The target is a DUF2249 domain-containing protein from Pannonibacter.

Target sequence: MTVPQFETIPAIDVCGLPCVIRRALVCETFDALQPGGFFDLVNDRDPSPLKAQFAQRSVAGFTWDILESGPQIWRVRIGRP

Starting nanobody, numbered sequentially along the chain: QVQLVESGGGLVQAGGSLRLSCAASGFTVDDYTMAWFRRAPGKEREFVAAIIRYGGYTYYTDSVKGRFTISRDHAKNTVSLQMNSLRPEDTAVYYCARYRLQGYFTSVSSYDYWGQGTRVTVSA

Computed backbone of the complex, before any changes:
Amino acid sequence: MTVPQFETIPAIDVCGLPCVIRRALVCETFDALQPGGFFDLVNDRDPSPLKAQFAQRSVAGFTWDILESGPQIWRVRIGRP
Amino acid sequence: QVQLVESGGGLVQAGGSLRLSCAASGFTVDDYTMAWFRRAPGKEREFVAAIIRYGGYTYYTDSVKGRFTISRDHAKNTVSLQMNSLRPEDTAVYYCARYRLQGYFTSVSSYDYWGQGTRVTVSA
Repeated sequence: MTVPQFETIPAIDVCGLPCVIRRALVCETFDALQPGGFFDLVNDRDPSPLKAQFAQRSVAGFTWDILESGPQIWRVRIGRP
Repeated sequence: QVQLVESGGGLVQAGGSLRLSCAASGFTVDDYTMAWFRRAPGKEREFVAAIIRYGGYTYYTDSVKGRFTISRDHAKNTVSLQMNSLRPEDTAVYYCARYRLQGYFTSVSSYDYWGQGTRVTVSA
């Protein structure tokens, strides 16, 4: 079995950044998605407050799949329905 | 075709000021996160400052905070870097770049379009 060579999940790494910068980058990346698209967020703290802020912005909805939950790194797959 | 052209570099004494400009064509600067990087003699490119598409929030490397200001001008389609209180260690070639929405945004590998660079020399 060969490893899929074209399965690349875009990821943004916001570790160490101020909260307003993390939110702005997540919003920018989400808005660039096509319907059905997704990206991974790499965060160095619990992103629950960021999820709440993002949810207030997204009228059409989004998906939020936790791939890794600390204690050093959180990874979340964020999708556009 | 996307193109970035930096200007405004030169020789300045320590404590002085310079303003760098990055003229963009092929896209609107307000629609992208834009950054300045620099490459000192014998070193790799390093992040200096960014202006984020959403909200126009700015982010600076620690060594330039309070001295450098990144801004953008919609009418001229430019990104600028105002550099005050310059130090000899700010001597470098400065590059304007556009973020590609992937990776850590202070990493060189996260940028897909670059200018040719403008040289800044700060003498003691």

All structures and binding outcomes here came from computation, not measurement.

The first design combined p.Thr58Ile in the binder's CDR2 loop with p.Tyr104Arg in CDR3. Thr58 had only grazed target Ile21, while Tyr104 had rested against target Asp13 and Leu17 and hydrogen-bonded to the backbone of Cys15. When both swaps were made, predicted binding went up sharply, and this design became the current lead. Arg104 kept the hydrogen bond and formed a salt bridge with Asp13. Ile58 stayed peripheral, and binder Ile52 lost its contact with Ile21. The new charge pair probably explained the gain, although neither swap was tested alone.

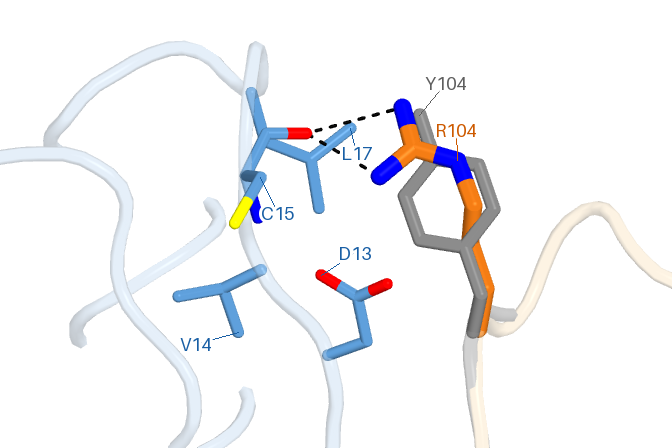
The p.Tyr104Arg swap, with the old side chain in gray, the new one in orange, and target Asp13, Cys15 and Leu17 in blue. The close-ups each come from a single predicted structure, whose polar contacts are dashed; the text counts only contacts that most of the models share.

In CDR1, p.Tyr32Leu replaced a residue that had just brushed target Glu28. Following this swap, modelled binding was essentially unaltered, and the current lead stood. Leucine made equally little contact, suggesting that the interface had little use for the ring here.

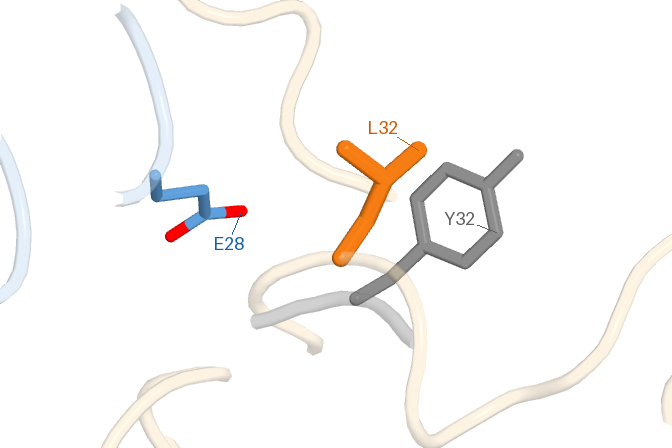
The p.Tyr32Leu swap beside target Glu28.

The next design paired p.Tyr57Leu in CDR2 with p.Gly103Arg in CDR3. Tyr57 had lain against Val20 and Ala24 on the target's helix, and Gly103 had made backbone-to-backbone hydrogen bonds with Ala11 and Asp13 on its strand. The variant's predicted engagement faded severely, and it was dropped. It could not be placed reliably on the target. Arginine may have crowded the close backbone pairing, or leucine may have covered the helix poorly.

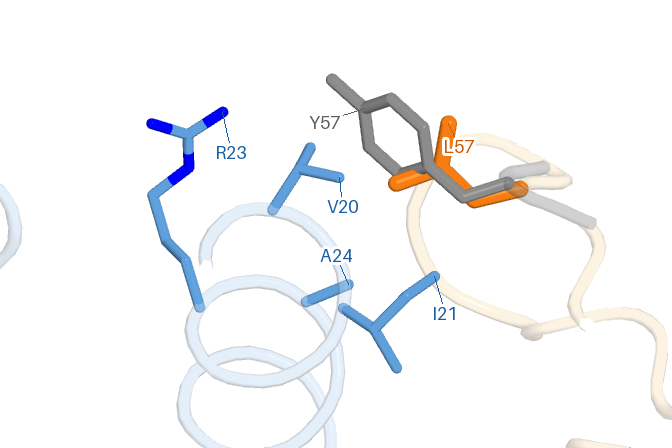
The p.Tyr57Leu swap with target Val20, Ile21, Arg23 and Ala24.

With p.Tyr54Trp, a larger ring entered CDR2. In the current lead, Tyr54 touched target Ala24, Cys27, Glu28 and Arg57, and also hydrogen-bonded to that arginine. The variant was expected to bind on par with the current lead and was not kept. Tryptophan reached the same residues without the hydrogen bond, while binder Gln102 lost contact with target Pro10. The tyrosine hydroxyl therefore seemed dispensable when the packing was preserved.

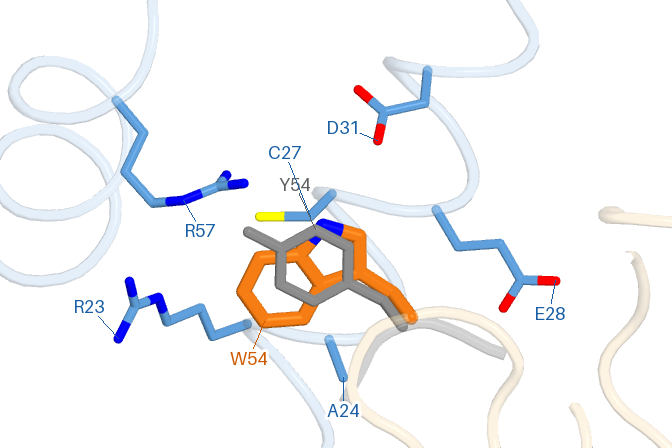
The p.Tyr54Trp swap among target Ala24, Cys27, Glu28 and Arg57.

In CDR3, p.Leu101Ser shortened a side chain that had leaned on target Glu28. The variant bound far worse in the prediction, so leucine stayed. Serine hydrogen-bonded to Glu28 and made a backbone hydrogen bond with target Thr29, and binder Tyr99 settled against Glu28. However, binder Gly103 lost its backbone bond to target Asp13. The added polar contacts apparently could not repay the loss of leucine's nonpolar bulk and part of the strand pairing.

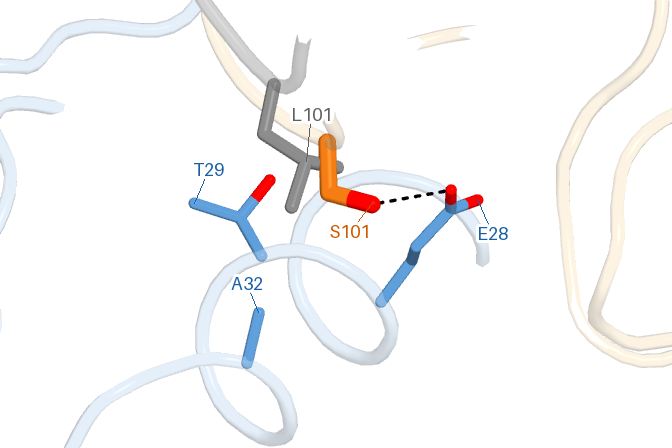
The p.Leu101Ser swap near target Glu28, Thr29 and Ala32.

The swap p.Arg104Lys exchanged one positive CDR3 residue for another. Arginine had supplied the salt bridge to target Asp13 and the hydrogen bond to the backbone of Cys15. With lysine in place, computed binding stayed put, and the current lead kept arginine. Lysine reproduced both interactions and also nestled against Asp13, which suggested that the charge mattered more than the group carrying it.

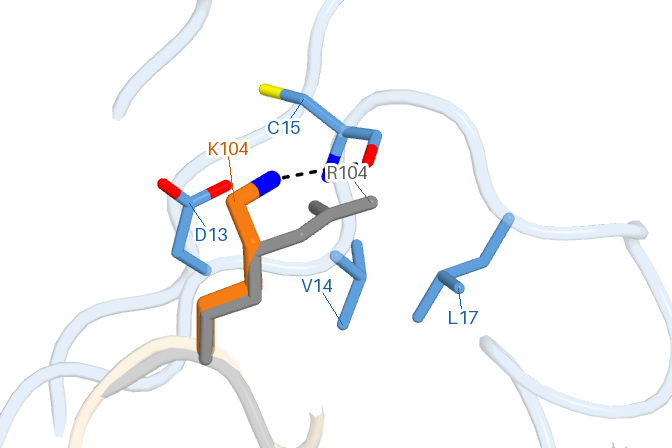
The p.Arg104Lys swap with target Asp13, Val14, Cys15 and Leu17.

Another design joined p.Thr33Ile in CDR1 to p.Tyr99Gly in CDR3. Thr33 had held target Glu28 through backbone and side-chain hydrogen bonds, whereas Tyr99 had only skimmed target Ile12, Leu25 and Glu28. Following these swaps, predicted binding was reduced, and neither was retained. Ile33 touched Glu28 without hydrogen bonding, and Gly99 made no consistent contact. Binder Arg53 and Tyr54 gained backbone hydrogen bonds with Glu28, but Ile52 and Gln102 came away from target Ala24 and Pro10, respectively. Losing the threonine hydroxyl was a plausible cause, though glycine may also have loosened CDR3.

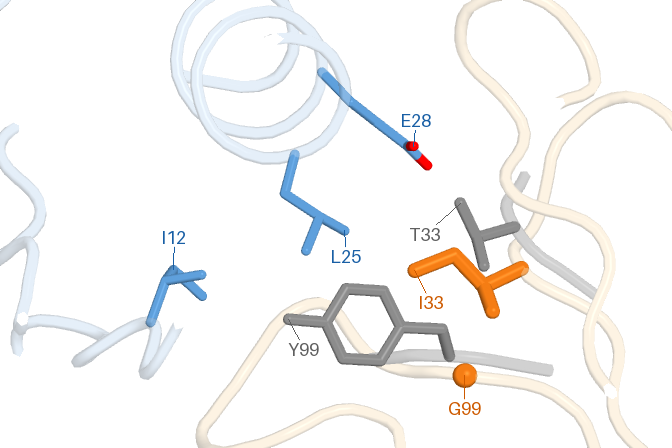
The p.Thr33Ile and p.Tyr99Gly swaps around target Ile12, Leu25 and Glu28.

Next came p.Tyr54His with p.Gly103Ser, altering both the ring that lay on the target's helix and Arg57, and the glycine that paired with its strand. This variant's engagement likely faded, and it was set aside. His54 still reached target Ala24, Cys27 and Arg57, but lost the Glu28 contact and the hydrogen bond to Arg57. Ser103 preserved the backbone pairing, although neighbouring Gln102 left target Pro10. Thinner coverage of the helix or a small shift in CDR3 could have been responsible.

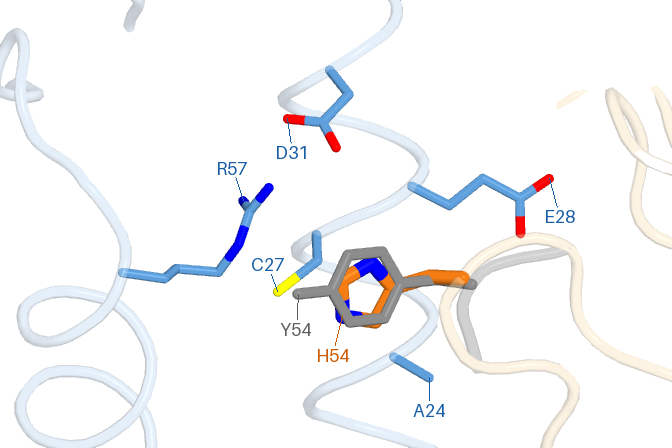
The p.Tyr54His swap beside target Ala24, Cys27, Glu28 and Arg57.

On its own, p.Tyr54Ala cut the ring spanning target Ala24, Cys27, Glu28 and Arg57 back to a methyl group. The variant was predicted to show weaker binding than the current lead, which remained in place. Alanine reached only Ala24, and binder Ile52 lost its own contact with that residue. A methyl group was probably too small to cover this patch of helix.

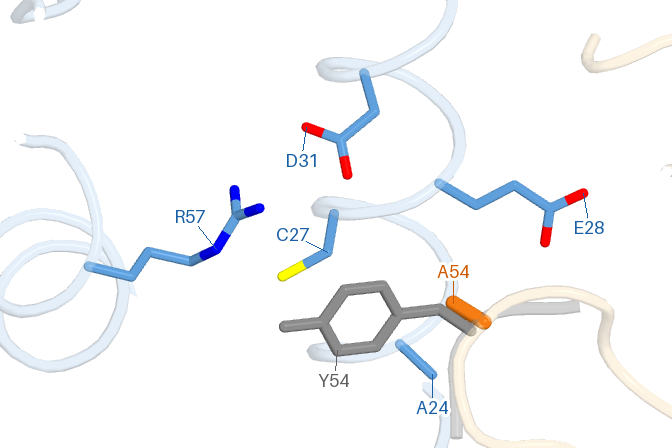
The p.Tyr54Ala swap with target Ala24, Cys27, Glu28 and Arg57.

The pair p.Thr33Glu and p.Tyr54Glu put acidic side chains into CDR1 and CDR2. Both original residues had contacted target Glu28, threonine by hydrogen bonding and tyrosine as part of its wider footprint. The variant was modelled to bind far worse and was discarded. No dependable binding arrangement emerged. Repulsion from target Glu28 and nearby Asp31 was a reasonable explanation, but the share of each swap remained unknown.

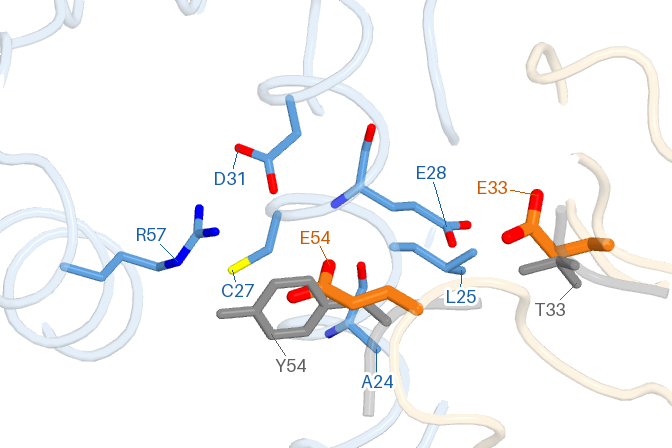
The p.Tyr54Glu and p.Thr33Glu swaps with target Ala24, Glu28, Asp31 and Arg57.

Within CDR2, p.Ile52Lys was combined with p.Tyr54Met. Ile52 had sat on target Ala24 and Leu25, beside the patch covered by Tyr54. When these swaps were made, predicted binding went down steeply, and the current lead was unchanged. The binder's position was too uncertain for new contacts to be assigned. Burying a charge against nonpolar residues is usually costly, which made lysine a suspect, although methionine could also have contributed.

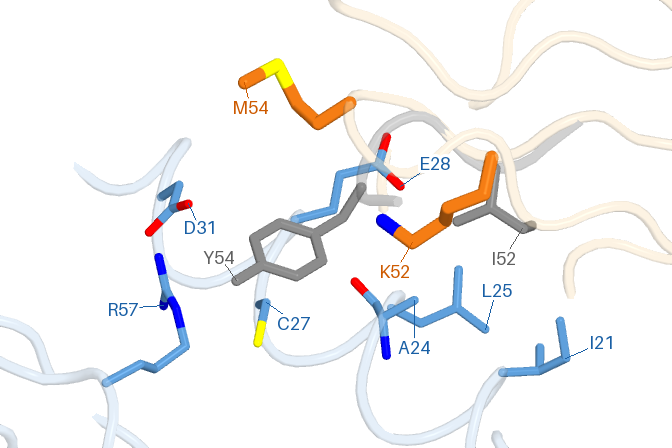
The p.Ile52Lys and p.Tyr54Met swaps, laid onto the earlier design's pose, with target Ile21, Ala24, Leu25 and Glu28.

A further CDR2 design carried p.Tyr54Val and p.Ile58Thr, the latter restoring the starting residue. Tyr54 had contacted the target's helix and Arg57, while Ile58 had scarcely reached target Ile21. Following these swaps, computed binding was enhanced, and the design became the current lead. Val54 kept target Ala24, Cys27 and Glu28 but gave up Arg57, and Thr58 remained marginal. Compact, branched valine may have fitted the helix well, yet no added contact explained the gain, and it could not be assigned to either swap alone.

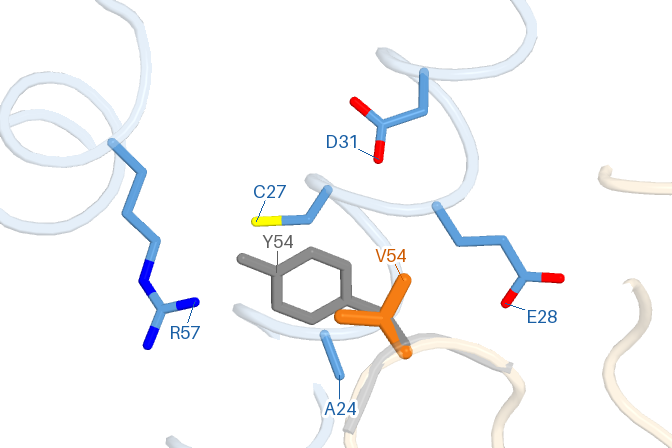
The p.Tyr54Val swap among target Ala24, Cys27, Glu28 and Arg57.

Next door, p.Arg53Lys changed a CDR2 residue that had rested on target Glu28. The variant's predicted engagement remained steady, so arginine was retained. Lysine lay against Glu28 too, and either long, positive side chain seemed to suit this acidic part of the helix.

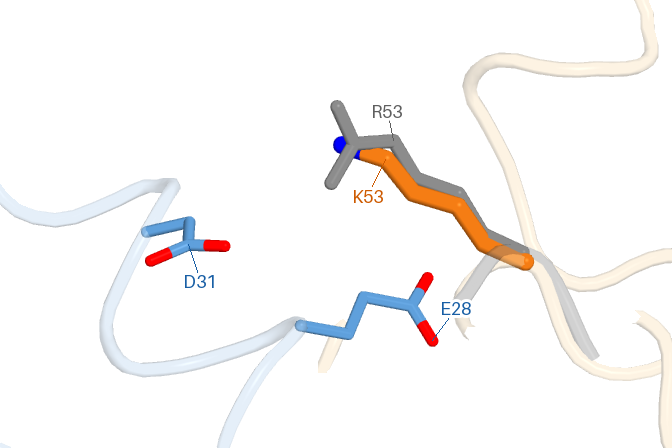
The p.Arg53Lys swap near target Glu28 and Asp31.

In CDR3, p.Gln102Phe placed an aromatic ring where glutamine had touched target Pro10. The variant was expected to show binding on par with the current lead and was not carried forward. Phenylalanine kept Pro10 and additionally reached target Ala11 and Thr29. The contacts did not explain why this broader footprint brought no benefit.

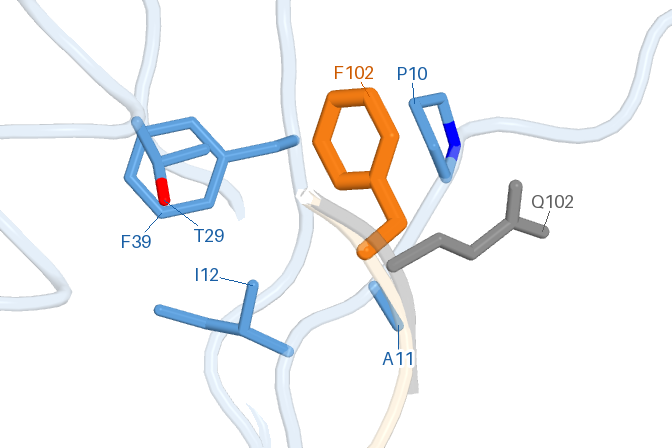
The p.Gln102Phe swap with target Pro10, Ala11, Ile12, Thr29 and Phe39.

The swaps p.Tyr59Arg and p.Gly103Lys added positive charges to CDR2 and CDR3. Tyr59 had covered Leu17 and Pro18 in a target loop, and Gly103 had paired with the backbone of target Ala11 and Asp13. The variant was predicted to bind far worse and was rejected. Its orientation on the target was unresolved. As in the earlier design with Arg103, a long side chain may have obstructed a pairing that small serine could preserve. Both designs with long residues here also removed a contacting tyrosine, however, so the cause was not isolated.

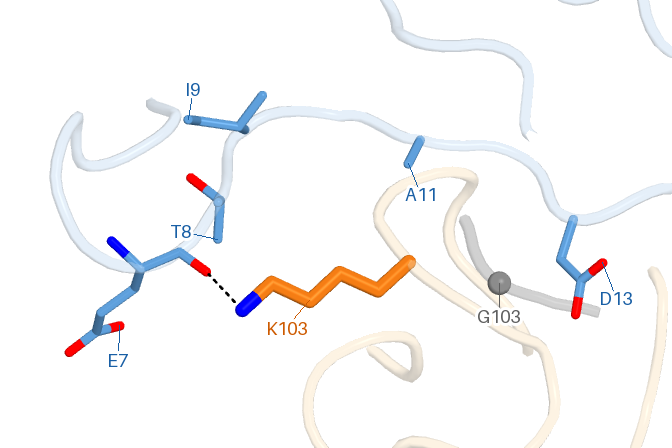
The p.Gly103Lys swap with target Glu7, Thr8, Ile9, Ala11 and Asp13.

The swap p.Phe105Leu trimmed a CDR3 residue that had pressed against target Leu17, Ile21 and Leu25. With this change, predicted binding went up, and the design became the current lead. Leu105 only grazed target Asp13, Leu17 and Ile21, but binder Ile52 regained Ile21 and binder Tyr99 settled onto Leu25. Meanwhile, Arg104 lost its hydrogen bond to target Cys15. The smaller side chain may have allowed other binder residues to sit closer to the helix.

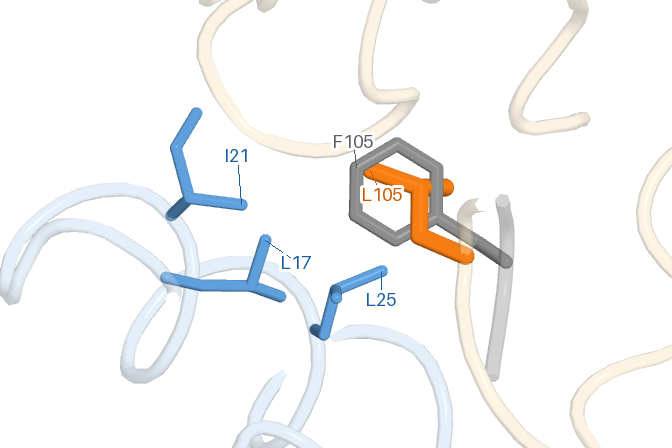
The p.Phe105Leu swap beside target Leu17, Ile21 and Leu25.

That design ranked best overall, with far stronger predicted binding than the start and a confidently modelled interface. It differed from the start by p.Tyr54Val, p.Tyr104Arg and p.Phe105Leu.

Final sequence: QVQLVESGGGLVQAGGSLRLSCAASGFTVDDYTMAWFRRAPGKEREFVAAIIRVGGYTYYTDSVKGRFTISRDHAKNTVSLQMNSLRPEDTAVYYCARYRLQGRLTSVSSYDYWGQGTRVTVSA

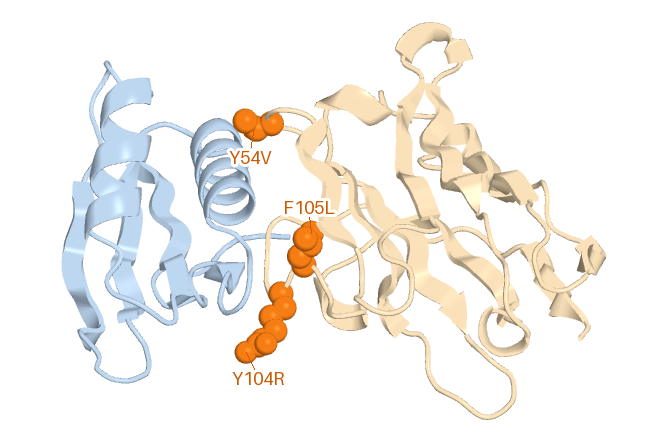
The whole final complex, with the target in pale blue, the binder in pale orange, and the side chains that differ from the start as orange spheres.

Taken together, the predictions favored a binder that gripped both the target's strand and its helix. Along the strand, they favored glycine at binder position 103 for backbone pairing with Ala11 and Asp13, and arginine or lysine at 104 for a salt bridge to Asp13. Around target Glu28, the best designs kept hydrogen-bonding Thr33, nonpolar Leu101 and a long positive residue at 53. Binder Ile52, Tyr57 and Tyr59 covered the nonpolar face of the helix and the adjoining loop. Position 54 did best with a side chain that reached target Ala24, Cys27 and Glu28, as valine, tyrosine and tryptophan did, and at 105 leucine was preferred to phenylalanine.

The predictions argued against shrinking binder position 101 to serine or 54 to alanine. Less directly, because the swaps came in pairs, they also discouraged acidic residues facing Glu28, charges at 52 or 59, and long side chains at 103. Extra contacts alone did not guarantee better predicted binding.